The target was the lactose-specific phosphotransferase enzyme IIA component from Mycoplasmatota.

Target sequence: MENKIEQHCFEIISFSGGAKALFLEAVDLAMEFKFEEAAAKIKEGKDILKQGHQAHAELLTMDVNGEMPHMPLLLVHAEDQFMSSEDALTLANKTLKLMKVISEKLK

Starting minibinder: GKSYAEYTDEEKFEFLVRVLRESPAIRRALIDMDPDAAREAAREIAERDFSDDEKLIFAVGLGSFSPREREELAERVERAQ

Backbone model:
């Protein structure tokens, strides 16, 4: 049971970290006016982040069923990493939109 | 043993190098950020006899390593082989 909880925590951290790296790459691409490449990286990152959502749902189900012990630091870190990746996605989308506006004004 | 707070950055990298020489799944997940390795790496980290403090080293690496940190780790792993 604890081994399974830790497995899901590391799944969340790994998927979220991988997605975040892609979102940050998308920001770099958008700043270079490579909009199609930036959008593709965002889509790839979102698909990976869905797998983090799956692991998170498993933990929530375990908690509702009374199978979750107290909240260990690893679980808190996994939740923080997941939220950080969601914020990076939001920022990547906003950066892409901003750079499109800038590109139009520079024409 | 050693608590997470007592690890220097160098000691964290040395620990990771030792593990990554032996674990292709963890190496791919941590260095390459390969989503196809993520579940196998997570299972291995959870199932092996790592201390809680050692597991935190993995958690920080998987979630927060910069491209520069991943590149340095990859270089060290290559030198150790």
């Amino acid at each position: 049971m604890e081994n399974k909880i830790e497995q899901h925590c590391f799944e969340i951290i790994s998927f979220s970290g991988g997605a975040k790296a892609l979102f940050l790459e998308a920001v770099d691409l958008a700043m270079e006016f490579k909009f199609e490449e930036a959008a593709a990286k965002i889509k790839e990152g979102k698909d990976i982040l869905k797998q983090g959502h799956q692991a998170h749902a498993e933990l929530l189900t375990m908690d509702v069923n009374g199978e979750m012990p107290h909240m260990p630091l690893l679980l808190v870190h996994a939740e923080d990493q997941f939220m950080s990746s969601e914020d990076a996605l939001t920022l990547a989308n906003k950066t892409l939109k901003l750079m499109k506006v800038i590109s139009e004004k520079l024409k | 043993g050693k608590s997470y707070a007592e690890y220097t950055d160098e000691e964290k990298f040395e620990f990771l190098v030792r593990v990554l020489r032996e674990s292709p799944a963890i190496r791919r997940a941590l260095i390459d950020m390969d989503p196809d390795a993520a579940r196998e790496a997570a299972r291995e980290i959870a199932e092996r006899d790592f201390s809680d403090d050692e597991k935190l080293i993995f958690a920080v690496g998987l979630g927060s390593f910069s491209p520069r940190e991943r590149e340095e780790l990859a270089e060290r792993v290559e030198r150790a082989q």

All structures here were predicted, and every binding outcome was computed from them rather than measured.

## Candidate 1: A59Q

The substitution A59Q enlarged an alanine on binder helix 4 that grazed the target's F10, I13, L74 and H77. The prediction was that it probably left the binder holding the target far less tightly. No reliable pose emerged to explain why glutamine fared poorly in this background, and the starting sequence remained the working design.

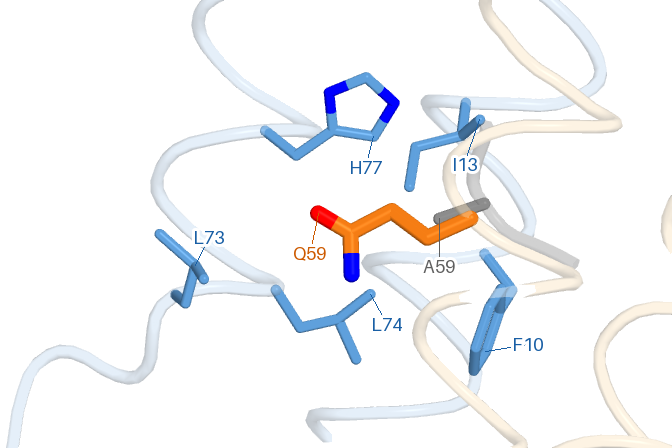
A59Q is shown near target F10, I13, L74 and H77, with the old side chain gray, the new one orange and target residues blue. The close-ups each come from a single predicted structure, whose polar contacts are dashed; the text goes by what most predictions agree on, which may be fewer bonds.

## Candidate 2: G63Y

G63Y replaced a helix 4 glycine whose backbone hydrogen-bonded to target Q81. It appeared detrimental to predicted binding and was dropped. The binder could not be placed with confidence, perhaps because such a close backbone approach left little room for a ring.

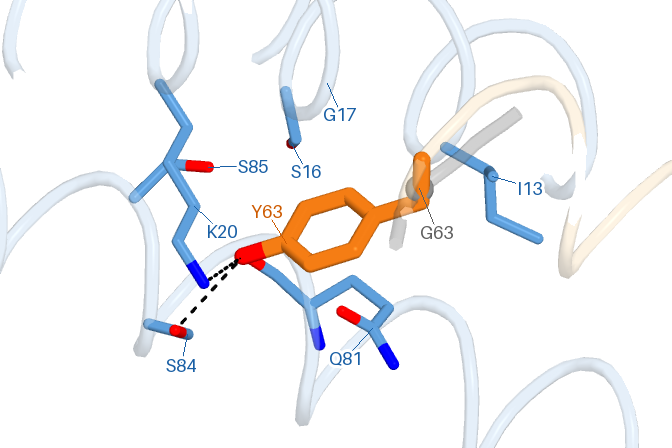
G63Y is shown near target I13, G17, K20 and Q81.

## Candidate 3: A59F

A59F put an aromatic ring where alanine lightly touched target F10, I13, L74 and H77. The variant was predicted to be far less able to bind and was discarded. Its pose was uncertain, but the rigid ring may have fitted poorly despite the largely hydrophobic surroundings.

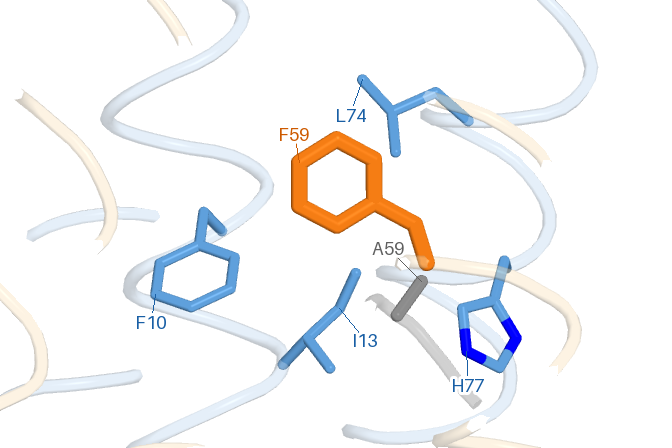
A59F is shown with target F10, I13, L74 and H77.

## Candidate 4: P35L and D52P

P35L changed a helix 3 proline resting on target I48, while D52P removed a helix 4 negative charge near target E6. The pair weakened predicted binding and was not kept. No dependable pose resulted. Proline may have disturbed helix 4 enough to outweigh any relief of repulsion, although neither substitution was tested alone.

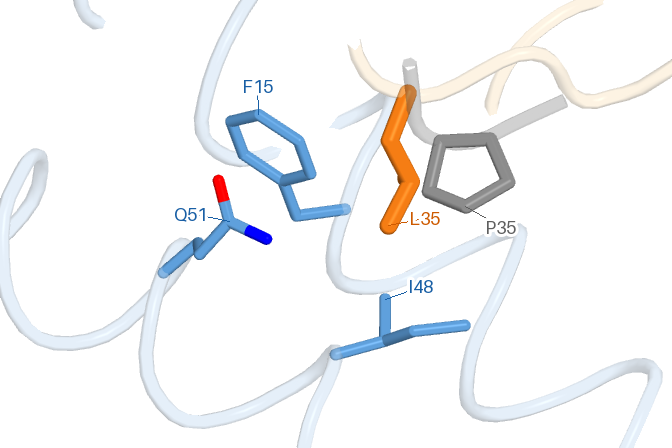
P35L is shown with target F15, I48 and Q51.

## Candidate 5: A38S

A38S added a hydroxyl to a helix 3 alanine lying against target F15. As modelled, it probably tightened binding, and it entered the working design.

S38 kept the F15 contact and hydrogen-bonded to target S14, while binder P35 also settled against F15. Serine likely suited the site because it supplied a polar partner with little added bulk.

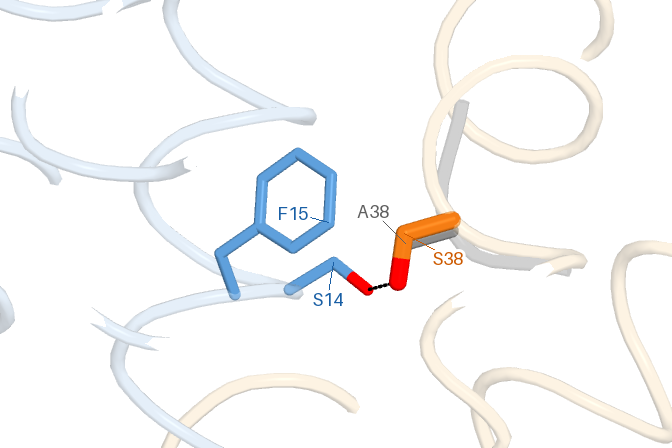
A38S is shown with target S14 and F15.

## Candidate 6: A46G, F58D and A59L

A46G trimmed a helix 3 residue touching target E6 and Q7. On helix 4, F58D and A59L replaced residues that brushed target F10, with A59 also near target I13, L74 and H77. The set appeared highly detrimental to predicted binding and was rejected. No trustworthy pose remained. Glycine's flexibility, a charge beside an aromatic ring and leucine's shape were all possible causes.

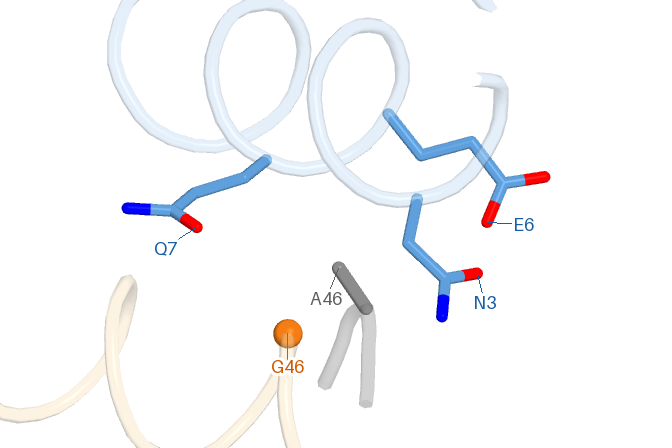
A46G, laid onto the earlier design's pose, is shown with target N3, E6 and Q7.

## Candidate 7: R18E, M33N and L56M

R18E reversed a helix 1 charge with no steady target contact. M33N changed a loop residue grazing target A21, and L56M a helix 4 residue grazing target L73. The variant was predicted to be better able to bind, and all three substitutions were carried forward.

N33 lay against target G18 and hydrogen-bonded to its backbone, which glycine leaves accessible. Binder E18 and M56 made no lasting contact, so asparagine was the likeliest contributor, though it was not isolated.

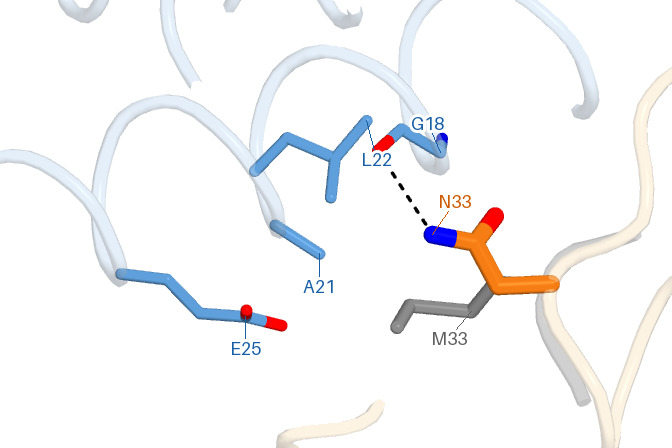
M33N is shown with target G18, A21, L22 and E25.

## Candidate 8: R43Q, I45E and L62Q

R43Q and I45E changed helix 3 residues that met target Q7 and F10, respectively, and L62Q changed a helix 4 leucine against target S14. Together they greatly weakened computed binding and were dropped.

All three contacts persisted, and Q62 added contact with target I13 and a hydrogen bond to S14. The binder's backbone gained a bond to target H77 but lost the one to Q81. Partly burying polar groups in place of hydrophobic ones may have cost more than the new bonds repaid.

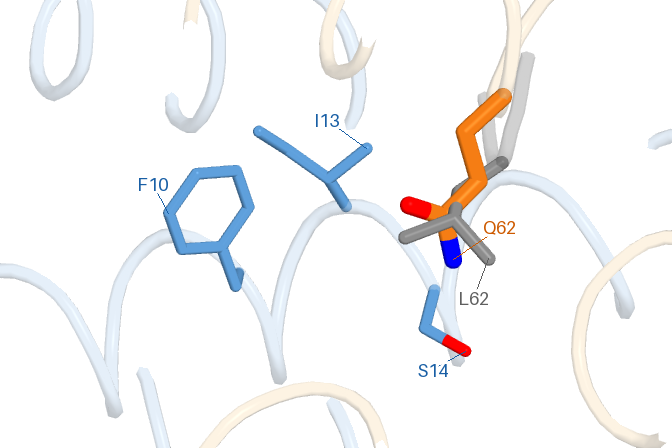
L62Q is shown with target F10, I13 and S14.

## Candidate 9: A59Q and S64Q

On helix 4, A59Q again replaced the alanine skimming target F10, I13, L74 and H77, while S64Q lengthened a serine just reaching target Q81. By prediction, the pair probably tightened binding, and both joined the working design.

Q59 packed against target I13 and H77, and Q64 hydrogen-bonded to target K20 and Q81. Binder R39 gained a salt bridge to target E58, and binder P67 met target E25. Since A59Q alone had fared badly, its effect apparently depended on S64Q or on the substitutions adopted in between.

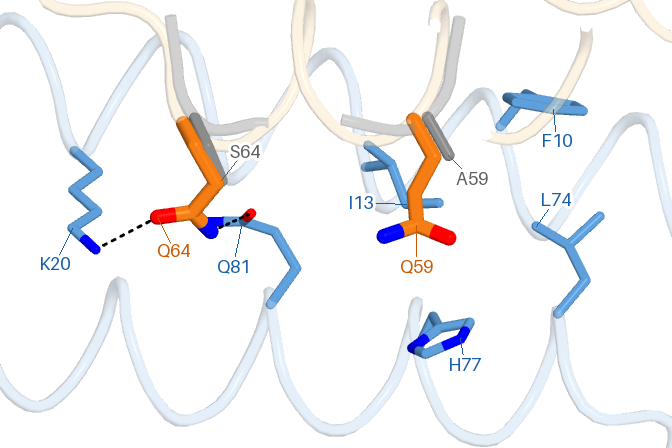
A59Q and S64Q are shown with target I13, K20, H77 and Q81.

## Candidate 10: N33L, M56L and V60A

N33L removed the loop amide bonded to target G18. On helix 4, M56L changed a residue brushing target H77, and V60A one without steady contact. The combination appeared strongly detrimental to modelled binding and was discarded.

L33 only grazed target G18 and A21. Binder R39 lost its bridge to target E58, and binder Q64 its bond to target K20, although helix 4 made some new contacts. Leucine's inability to replace the loop's hydrogen bond plausibly contributed.

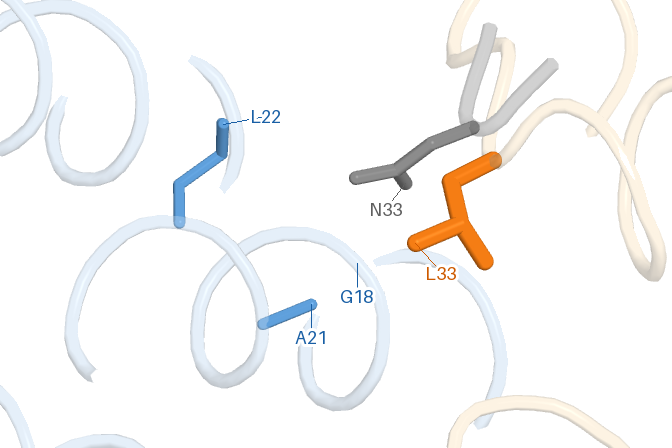
N33L is shown with target G18, A21 and L22.

## Candidate 11: K2R, F13L and M56H

K2R, in a loop, and F13L, on helix 1, changed residues without steady target contact, while M56H replaced the methionine brushing target H77. The variant was expected to be better able to bind and became the working design.

R2 and L13 stayed off the interface, H56 still only brushed H77, and binder Q64 lost its bond to target K20. The contacts did not explain the gain.

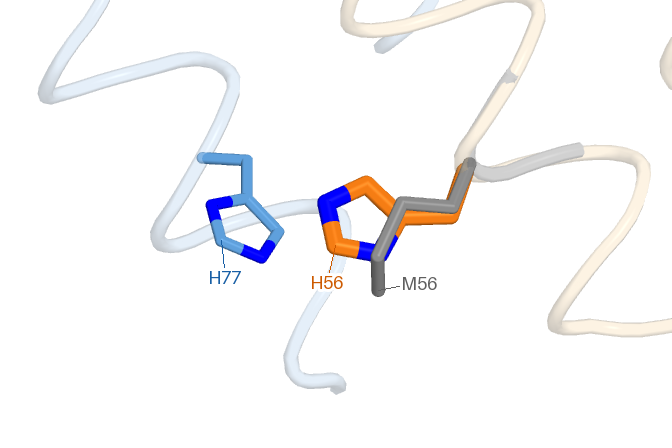
M56H is shown with target H77.

## Candidate 12: S38Q, R39A and R43P

On helix 3, S38Q replaced the serine bonded to target S14, and R43P an arginine against target Q7. R39A removed a side chain that lay on target E11 and F15 and formed salt bridges with E11 and E58. The set sharply weakened predicted binding and was rejected.

Q38 touched target S14 and F15 without the hydrogen bond, A39 made only faint contact, and P43 still met Q7. Lost polar pairing and a proline within the helix could each have mattered.

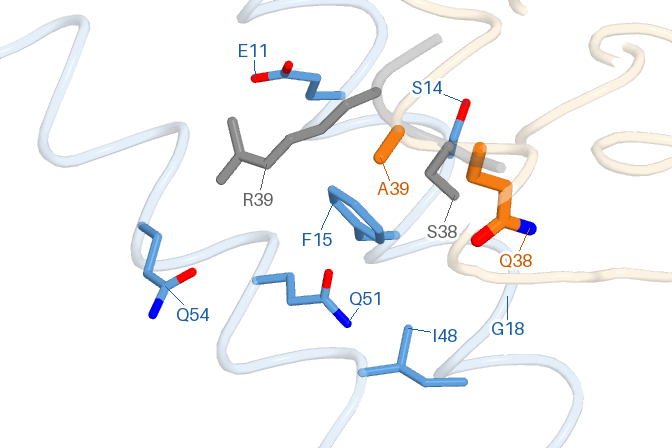
R39A and S38Q are shown with target E11, S14 and F15.

## Candidate 13: N33G, S38F and I45V

N33G and S38F removed the side chains hydrogen-bonded to target G18 and S14, while I45V shortened one resting on target F10. In the model, the three probably left binding far looser, and none was retained. The pose became uncertain, possibly because two polar anchors were lost and a large ring was introduced.

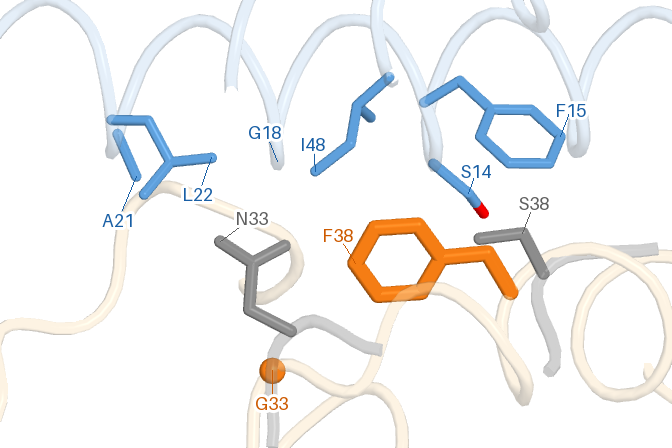
S38F and N33G are shown with target S14, F15, G18 and A21.

## Candidate 14: R39M, R43Q and L62T

R39M neutralized the arginine paired with target E11 and E58, while R43Q and L62T altered residues against target Q7 and S14. The set appeared very detrimental to computed binding and was set aside. No reliable pose was found. Methionine resembles arginine's hydrocarbon stem but cannot form salt bridges, which may have explained part of the decline.

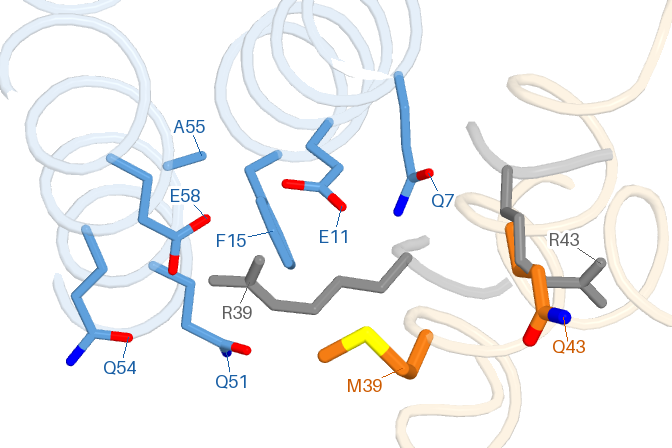
R39M and R43Q, laid onto the earlier design's pose, are shown with target Q7, E11, F15 and E58.

## Candidate 15: R39Y and F58W

R39Y put a ring in place of the arginine bridging target E11 and E58, and F58W enlarged a helix 4 residue grazing target F10. The variant was predicted to be much less able to bind and was dropped. Its placement was uncertain, leaving both lost charge and added bulk as possible reasons.

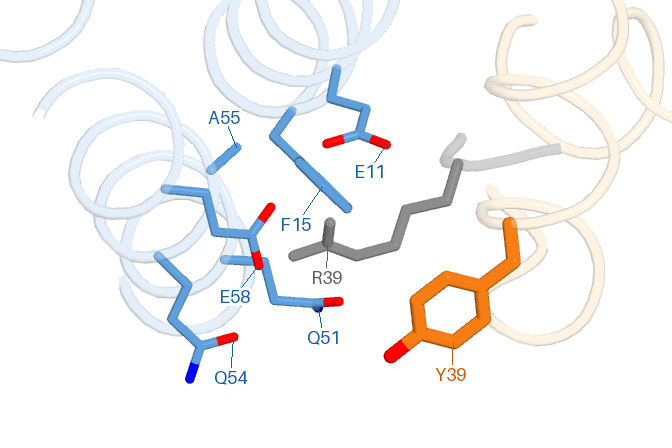
R39Y, laid onto the earlier design's pose, is shown with target E11, F15 and E58.

## Candidate 16: R39Y, R43N and I45W

R39Y again replaced the partner of target E11 and E58, now with R43N and I45W at the helix 3 positions facing target Q7 and F10. The trio greatly weakened modelled binding and was not kept. No dependable pose emerged. The missing salt bridges or crowding by two new aromatic side chains may have been responsible.

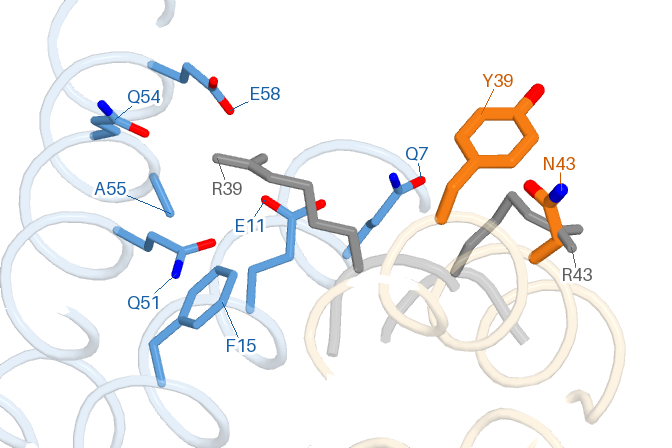
R39Y and R43N, laid onto the earlier design's pose, are shown with target Q7, E11, F15 and E58.

## Candidate 17: R39L and E47D

R39L exchanged the same bridging arginine for a hydrophobic residue, and E47D shortened a helix 3 glutamate that scarcely reached target N3. By computation, the pair probably left the binder bound far less tightly, and it was discarded. The pose was unresolved, but because E47D was conservative and peripheral, losing arginine was the likelier cause.

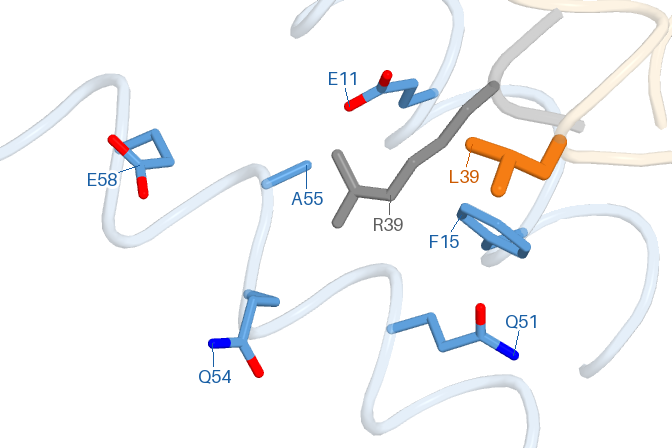
R39L is shown with target E11, F15 and E58.

## Candidate 18: S38V

S38V replaced the serine that touched target F15 and hydrogen-bonded to target S14. It appeared severely detrimental to predicted binding and was rejected.

V38 touched both residues but could not form the bond. Binder P35 lost contact with target F15, and binder P67 with target A21. This single substitution suggested that the site favored serine's hydroxyl, its small size, or both.

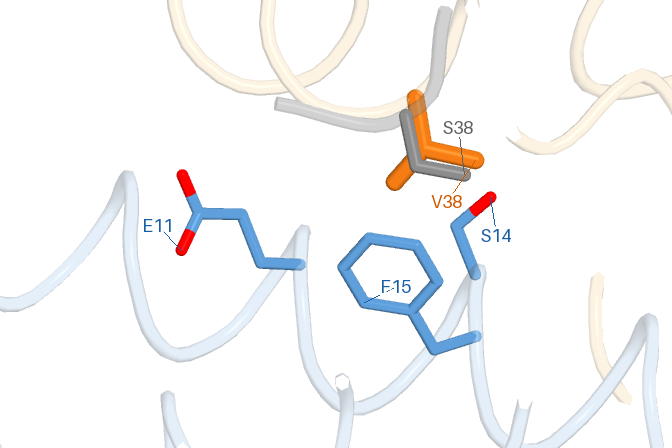
S38V is shown with target E11, S14 and F15.

## The final design

Candidate 11 was the best design, with far better predicted binding than the start and a confidently modelled interface. It carried K2R, F13L, R18E, M33N, A38S, L56H, A59Q and S64Q.

Final sequence: GRSYAEYTDEEKLEFLVEVLRESPAIRRALIDNDPDASREAAREIAERDFSDDEKHIFQVGLGQFSPREREELAERVERAQ

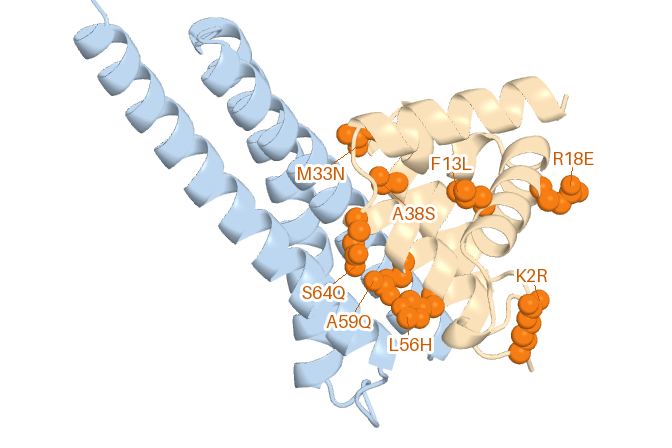
The final complex is shown with the target pale blue, the binder pale orange and side chains that differ from the start as orange spheres.

The predictions favored three polar anchors on the binder: a small hydroxyl at 38 for target S14, an amide at 33 for the backbone of target G18, and arginine at 39 for target E11, F15 and E58. Of these, only position 38 was tested alone. Around them, the binder's nonpolar P35, A42, I45, A46 and L62 covered the target's helices, and its K55 paired with target E6. Glycine was preferred to tyrosine at 63, beside target Q81, while glutamine at 59, against target I13, L74 and H77, was favored only in a later background that included Q64.

The predictions argued against larger side chains at 38 and bulky hydrophobic ones at 59 or 63. They also disfavored every combination that removed R39 or N33, or that made positions 45 or 62 polar, even when new hydrogen bonds formed.